# A nanobody against Campylobacter jejuni peptide deformylase

The target was peptide deformylase from Campylobacter jejuni subsp. jejuni serotype O:2.

Target sequence: MVRKIITYPNPRLFLNSEIVNKFDTELHTLLDDMYETMIASNGVGLAAIQVDIPLRVLLVNIFDENDEQKKEDLLEIINPEIIPLDEEMITCTEGCLSVPDFFEEVKRYNHILLKYQDRFGEFKELEAKGFLAVAIQHENDHLNGHLFIEKISFAKRQKFDKEFKKKKKNHKKEK

Starting nanobody, numbered sequentially like the target: EVQLVESGGGLVQAGGSLRLSCVASGITSSRGMMAWYRQPPGNERDWVATIIGDRPYYADSVKGRFTVSRDNAKNTLYLQMNSLEPEDTATYYCWDAYYLIWGQGTLVTVSS

Structure prediction before any mutation:
């Protein structure tokens, strides 16, 4: 089932998400719904808080070499821990389903070790680089109540805030 | 080796139009996520437009004036720029998500 995505400035986006202790059918339903929601919204990642569930659950499903987003490449990531493997940084364009119609460049670690659990509670590790590493870090920030707009330059954040106020004002006028 | 090469920049008067091209060489396909950025003189690089699959997204400052599109058969990303203003003067760069590369840029100068 496609779920409603909550958007900035909804205060629930800033919650610190809770550890998952039960790996049951309710969690599996959430994961399946999150996948449907992410795909329906043309996303490459989604955190559970973005569908108003403050659990440490996220999905990542980036495009492959052939520009295909295959379900077999889907990562279901529960209770993640991210460890940078070096200090190399990479700048990527980021966007967010909870901050619609806005993209900007953000700097993140290029090389990480991800420790997590799958939908059955089994412990997994994944070494990630590049856009995959960026996507994992982006979604993990949601679990800690952070949006990518917190990581753009001061000047770009001021532009965003000004344009956001303008959009909100124009929306009222349309009524 | 994969490279992005921008072209189509130049000098244009305010109100004019330009079409930028970004050709990806050394690959067979780049149809995932690509973006256009611009760097005005003496300023940091700003987002202009993103395309994911065939769905475009635009910065508010260019919405309605610029159109991003691509020709997957030619591995080419386009930026059609209409109603150009002096504030659009910048070096324009393309970016590719899969290869994590930037082009070298093409200069656009809009005169009053």
């Amino acid at each position: 089932m496609v779920r409603k995505i909550i958007t900035y400035p909804n205060p629930r986006l800033f919650l610190n998400s809770e550890i998952v202790n039960k790996f049951d059918t309710e969690l599996h339903t959430l994961l399946d719904d999150m996948y449907e929601t992410m795909i329906a919204s043309n996303g490459v990642g989604l955190a559970a808080i973005q569908v108003d569930i403050p659990l440490r659950v996220l999905l990542v499903n980036i495009f492959d070499e052939n520009d295909e987003q295959k379900k077999e490449d889907l990562l279901e990531i529960i209770n993640p821990e991210i460890i940078p493997l070096d200090e190399e940084m990479i700048t990527c364009t980021e966007g967010c389903l909870s901050v619609p119609d806005f993209f900007e460049e953000v700097k993140r670690y290029n090389h990480i070790l991800l420790k997590y659990q799958d939908r059955f509670g089994e412990f997994k590790e994944l070494e990630a680089k590049g856009f995959l590493a960026v996507a994992i870090q982006h979604e993990n920030d949601h679990l800690n109540g952070h949006l990518f707009i917190e990581k753009i330059s001061f000047a770009k954040r001021q532009k965003f805030d000004k344009e956001f106020k303008k959009k909100k004002k124009n929306h009222k006028k349309e009524k | 080796e994969v490279q992005l090469v921008e072209s189509g920049g130049g000098l244009v008067q305010a109100g004019g139009s330009l079409r930028l091209s970004c050709v990806a060489s050394g690959i067979t396909s780049s149809r995932g996520m690509m973006a256009w950025y611009r760097q005005p003189p003496g300023n940091e690089r700003d987002w202009v437009a993103t395309i994911i699959g065939d769905r475009p997204y635009y910065a508010d400052s260019v919405k309605g004036r610029f159109t991003v599109s691509r020709d997957n058969a030619k591995n080419t990303l386009y930026l059609q720029m209409n109603s150009l203003e002096p504030e659009d003067t910048a070096t324009y760069y393309c970016w590719d998500a899969y290869y994590l590369i930037w082009g070298q840029g093409t200069l656009v100068t809009v005169s009053s």

All structures and outcomes here are computed predictions, and real binding may differ.

## The CDR1 and CDR3 loops

Next to the starting design, the first incumbent, the R31→W/L100→R variant was predicted to bind far worse. In CDR1, the backbone of R31 had hydrogen-bonded to the target's D67, while L100 in CDR3 had rested against the target's I90, G130 and F131. The variant had no reliable pose. A charge may be unwelcome on that nonpolar patch, but either replacement could have been responsible.

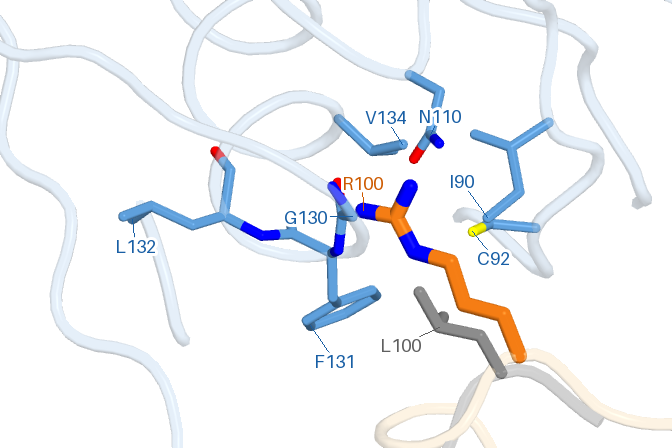
L100→R overlaid on the earlier pose near the target's I90, G130 and F131, with the old side chain gray, the new one orange and target residues blue. In every panel, a dashed line is a polar contact in that particular model; the text goes by what most predictions agree on, which may be fewer bonds.

After A35→S/A97→F, the model showed a large loss of affinity relative to the incumbent. A35 in CDR1 had only grazed the target's T93, and A97 in CDR3 had lain against its F131. No convincing complex emerged, perhaps because a phenyl ring needed more room than a methyl group.

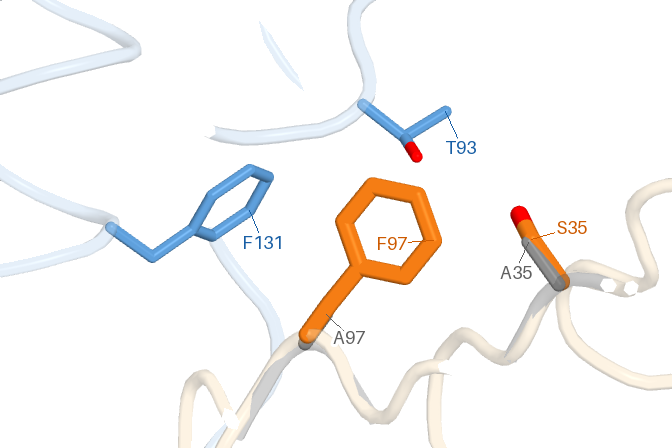
A97→F and A35→S with the target's T93 and F131.

For S29→N/A35→L, the computed outcome was strongly negative for binding. These CDR1 residues had been marginal neighbours of the target's D67 and T93, respectively, so the old contacts did not explain why the pose became uncertain.

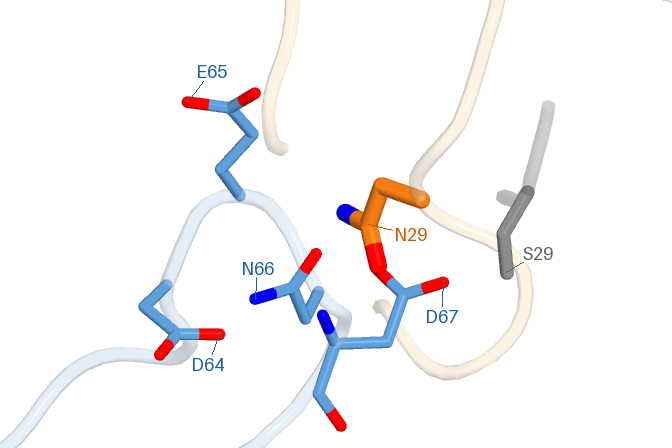
S29→N overlaid on the earlier pose near the target's D64, E65, N66 and D67.

Compared with the incumbent, R31→H/G32→N was expected to bind much more weakly. Both original residues had hydrogen-bonded to the target's D67 through their backbones. New side chains can disturb such bonds by reshaping a loop, but without a dependable pose this remained conjecture.

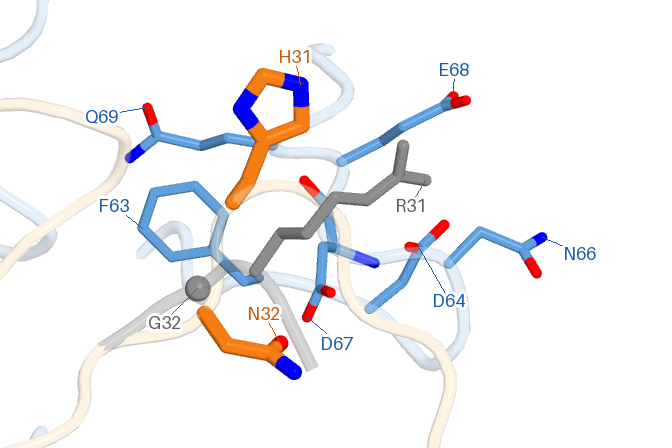
G32→N and R31→H overlaid on the earlier pose near the target's F63, D64 and D67.

With R31→N/L100→Y, predicted affinity fell far below the incumbent's. The model could not place this variant with confidence, leaving the fate of the bond to the target's D67 unknown. Tyrosine may have been too bulky for the leucine's place beside the target's I90 and F131, although its effect was not isolated.

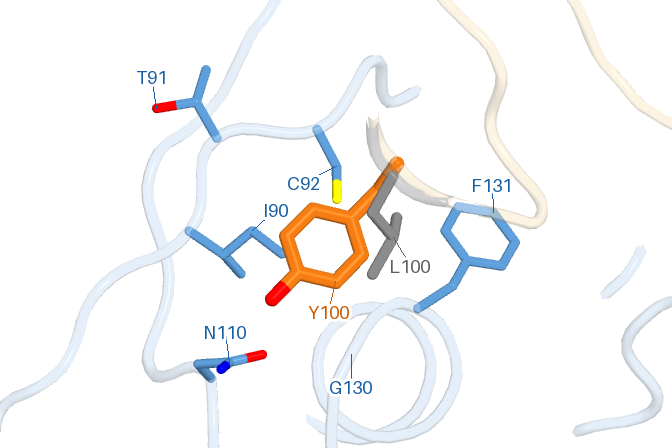
L100→Y overlaid on the earlier pose near the target's I90, C92, G130 and F131.

## Around the target's F63, F131 and N42

The computed outcome of G32→Y/I52→Q was strongly positive for binding. Where glycine had offered only a backbone bond to the target's D67, Y32 kept that bond and added packing against the target's V44, F63 and F131. In CDR2, I52 had contacted the target's F63 and F103, whereas Q52 only brushed its N42 and F103. The binder's M33 shifted from the target's T93 to F131, and its W102 reached the target's E105, while R31 lost its bond to D67 and A97 its packing on F131. Covering nonpolar surface with a ring plausibly helped, though the credit belonged to the pair. This variant became the incumbent.

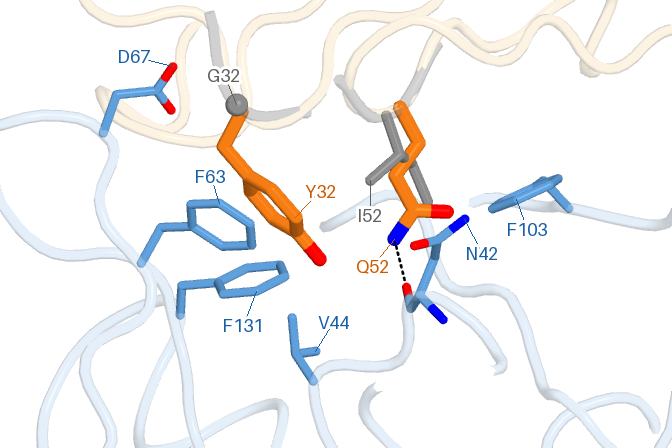
G32→Y and I52→Q with the target's N42, V44, F63, D67, F103 and F131.

Beside this new incumbent, R31→K/L100→V was predicted to bind better. R31 had by now been barely in reach of the target's D67, but K31 lay against it and restored the backbone bond. The shorter V100 kept the target's I90, C92 and F131 while releasing G130. The binder's Y98 and W102 gained hydrogen bonds to the target backbone at E65 and T91, respectively, which may have helped offset a lost salt bridge between the binder's D46 and the target's K159. Both replacements were carried forward.

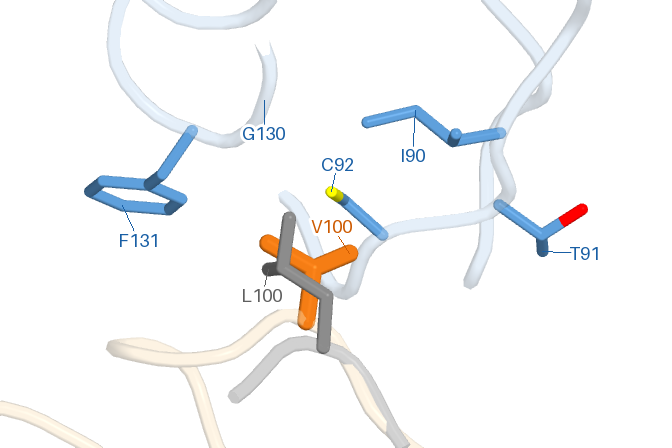
L100→V with the target's I90, C92, G130 and F131.

After Q52→R/A97→P, modelled affinity dropped sharply from the incumbent's. Q52 had by then formed a hydrogen bond to the backbone of the target's N42, while A97 hardly met its F131. No trustworthy pose was found. Arginine might have been too long for that bond, or proline might have distorted CDR3.

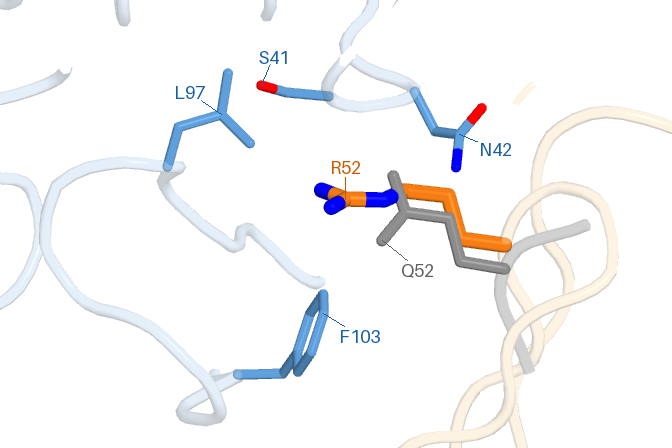
Q52→R with the target's S41, N42, L97 and F103.

## The aromatic contacts of the CDRs

For W95→Y/Y98→W in CDR3, the computed result was heavily unfavorable to binding. Y95 preserved the packing on the target's C92 and T93 and added a hydrogen bond to the T93 backbone. W98 stayed on the target's D64 and E65 and spread onto I62 and F63, but lost tyrosine's bond to the E65 backbone. The binder's M33 also left the target's F131. These exchanges did not readily explain so large a loss, and the incumbent stood.

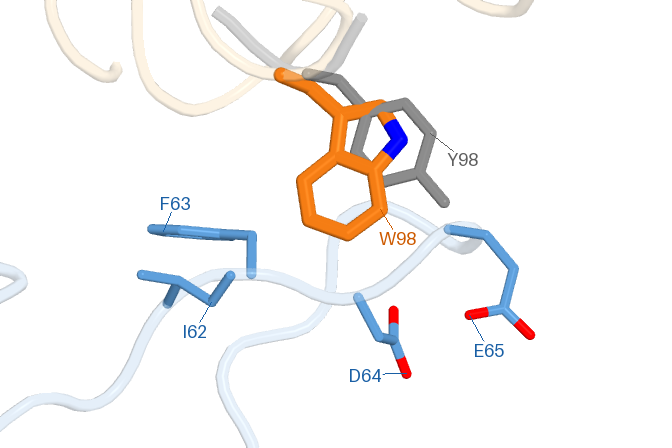
Y98→W with the target's I62, F63, D64 and E65.

Next to the incumbent, Y32→V/M33→I was predicted to bind worse. V32 retained the target's F63 and engaged D67 through packing and a backbone bond, but did not reach V44 or F131. I33 kept the target's F131 and lost F103. These shorter, branched side chains together covered less nonpolar surface, a plausible cause.

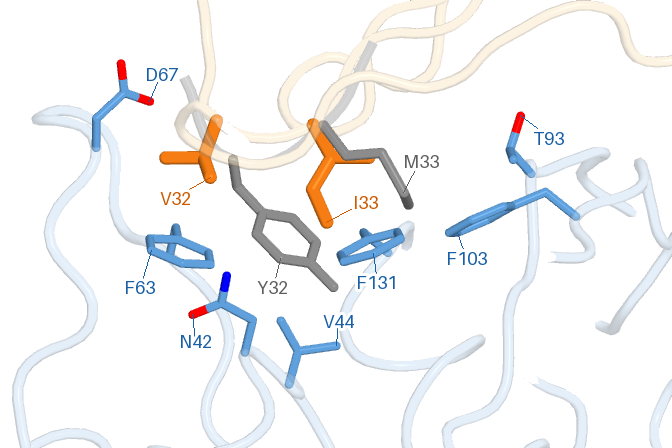
Y32→V and M33→I with the target's V44, F63, D67, F103 and F131.

Following A35→P/Y57→I, the model indicated a large loss in affinity and gave no credible pose. A35 had scarcely met the target's T93, whereas Y57 in CDR2 had lain on its F103. Either removing that ring or constraining the backbone with proline could have mattered. Every replacement at binder position 35 had accompanied a large predicted loss, though never alone.

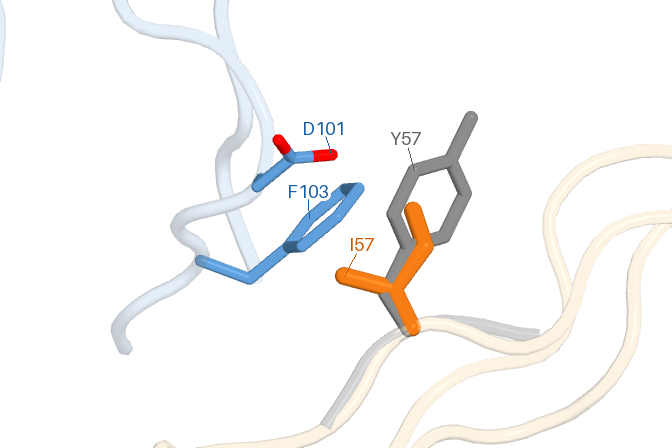
Y57→I overlaid on the earlier pose near the target's D101 and F103.

Against the incumbent, Y32→M/Y57→D was computed to be strongly negative for binding. It removed the binder's rings from both the target's V44, F63 and F131 patch and its F103, and the placement became unreliable. Aspartate is a poor partner for phenylalanine, and this second loss involving Y57 suggested, without proving, that its ring mattered.

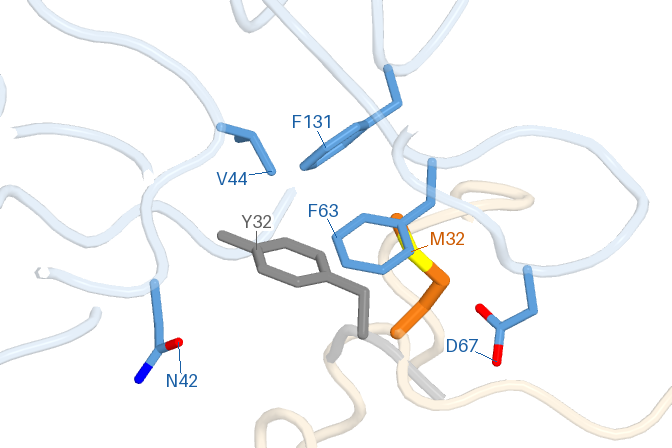
Y32→M overlaid on the earlier pose near the target's V44, F63 and F131.

The Y32→L/R55→Y variant was expected to bind far worse than the incumbent. L32 held only the target's F63, and Y55 in CDR2 skimmed the target's N42 just as arginine had. The binder's S29 and S30 gained hydrogen bonds to the target's D67, but M33, Y98 and V100 lost packing on the target's F131, D64 and C92, respectively. The new bonds apparently did not compensate for this wider loosening.

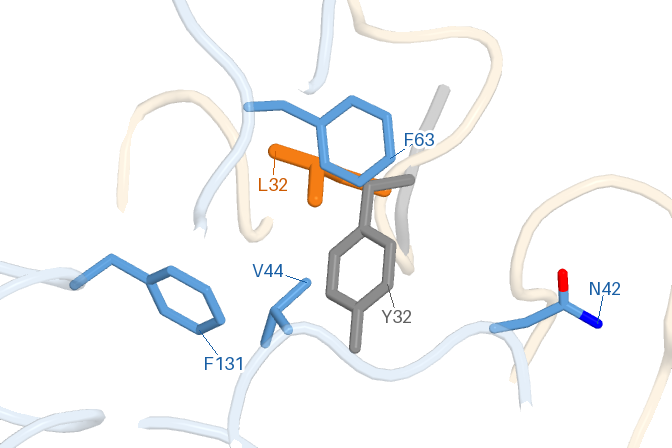
Y32→L with the target's N42, V44, F63 and F131.

After Y58→M/W95→F, predicted affinity was about level with the incumbent's. Y58 in CDR2 had been at the fringe of the target's D101, and M58 made no consistent contact. F95 covered the target's C92 and T93 as tryptophan had, suggesting that a smaller ring could suffice, even though the binder's M33 left the target's F131 and V100 left C92. The incumbent was retained.

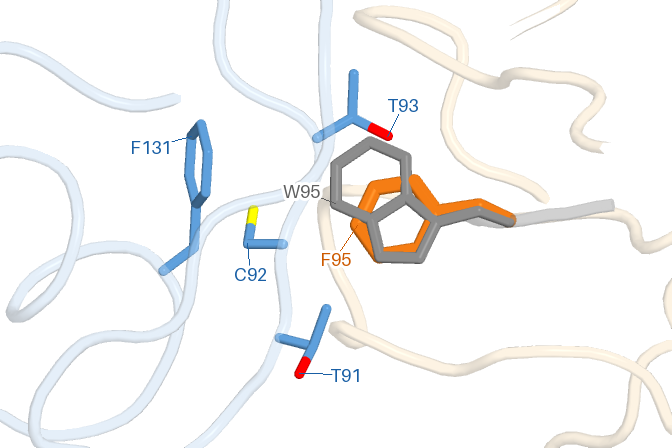
W95→F with the target's T91, C92, T93 and F131.

## CDR1 along the target's D67

For Y32→Q/V100→L, the computed effect on binding was essentially flat. Q32 kept the target's F63 and exchanged V44 and F131 for a hydrogen bond to D67, while L100 traded the target's C92 for G130. The binder's S29 also bonded to D67, K31 shifted to the target's F63 and the D67 backbone, and M33 left the target's F131. Tyrosine at 32 was therefore not indispensable, perhaps because glutamine's amide supplied a polar alternative. Neither replacement was adopted.

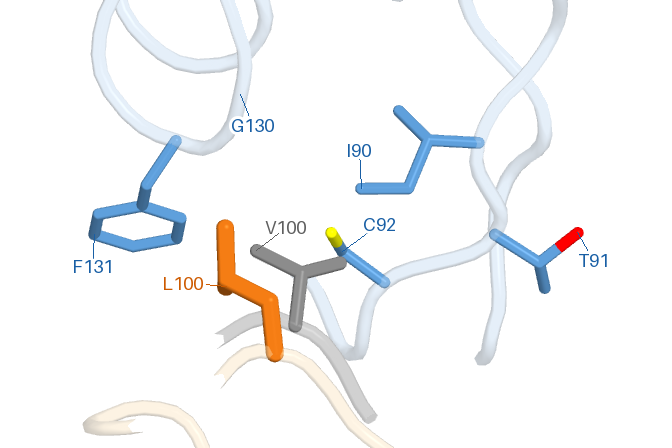
V100→L with the target's I90, C92, G130 and F131.

Next to the incumbent, S30→R/K31→S was predicted to bind about equally well. R30 moved from serine's glancing contact to lie against the target's D67, while S31 gave up lysine's packing and backbone bond there. One long basic side chain may have stood in for the other. Among changes elsewhere, the binder's S29 reached the target's E65 and Y98 lost its bond to that residue. The incumbent was kept.

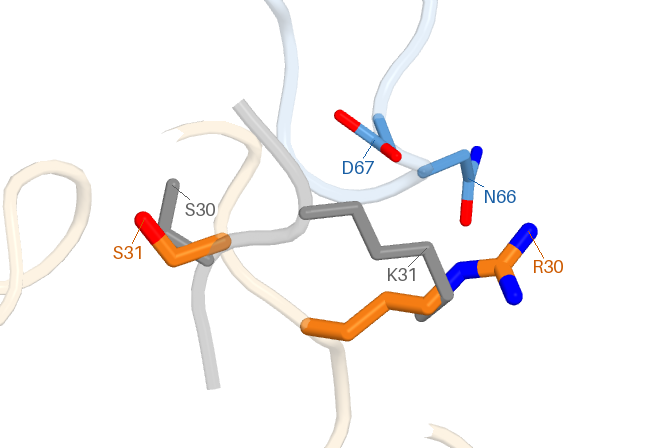
S30→R and K31→S near the target's N66 and D67, with the old binder overlaid on the new pose.

## The whole interface

The best design carried R31→K/G32→Y/I52→Q/L100→V. It had a confidently modelled interface and was predicted to bind far better than the start.

Its sequence: EVQLVESGGGLVQAGGSLRLSCVASGITSSKYMMAWYRQPPGNERDWVATIQGDRPYYADSVKGRFTVSRDNAKNTLYLQMNSLEPEDTATYYCWDAYYVIWGQGTLVTVSS

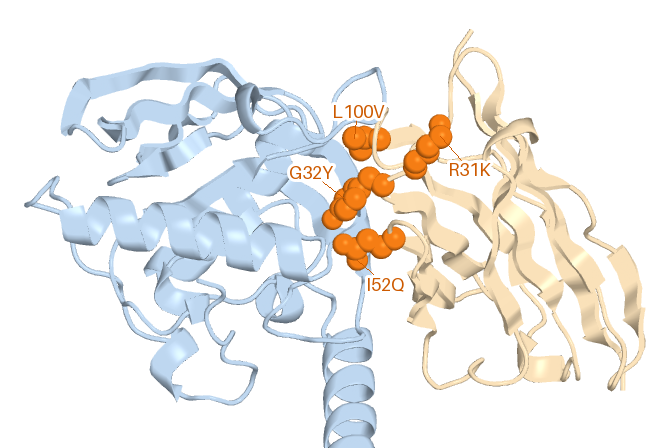
The final complex, with the target pale blue, the binder pale orange and side chains that differ from the start as orange spheres.

The predictions favor nonpolar cover for the target's V44, F63, F103 and F131, supplied by the binder's Y32, M33 and Y57, although glutamine at 32 held level when paired with L100. They also favor valine or leucine at binder position 100 beside the target's I90, and tryptophan or phenylalanine at 95 over its C92 and T93. Around these patches, they favor a long basic residue at binder position 30 or 31 beside the target's D67, with Q52 and Y98 bonding to the target backbone at N42 and E65.

The binder's framework also carried much of the modelled interface, though it was never varied. Its aromatic Y37 and W47 lay along the target's T93 and F102 to E105, while its R45 and D60 formed salt bridges with the target's E105 and K167.

The predictions argue against arginine or tyrosine at binder position 100, replacing A35 or A97, and removing the ring at 57. Each was tried only alongside another replacement, so these cautions remain inferences.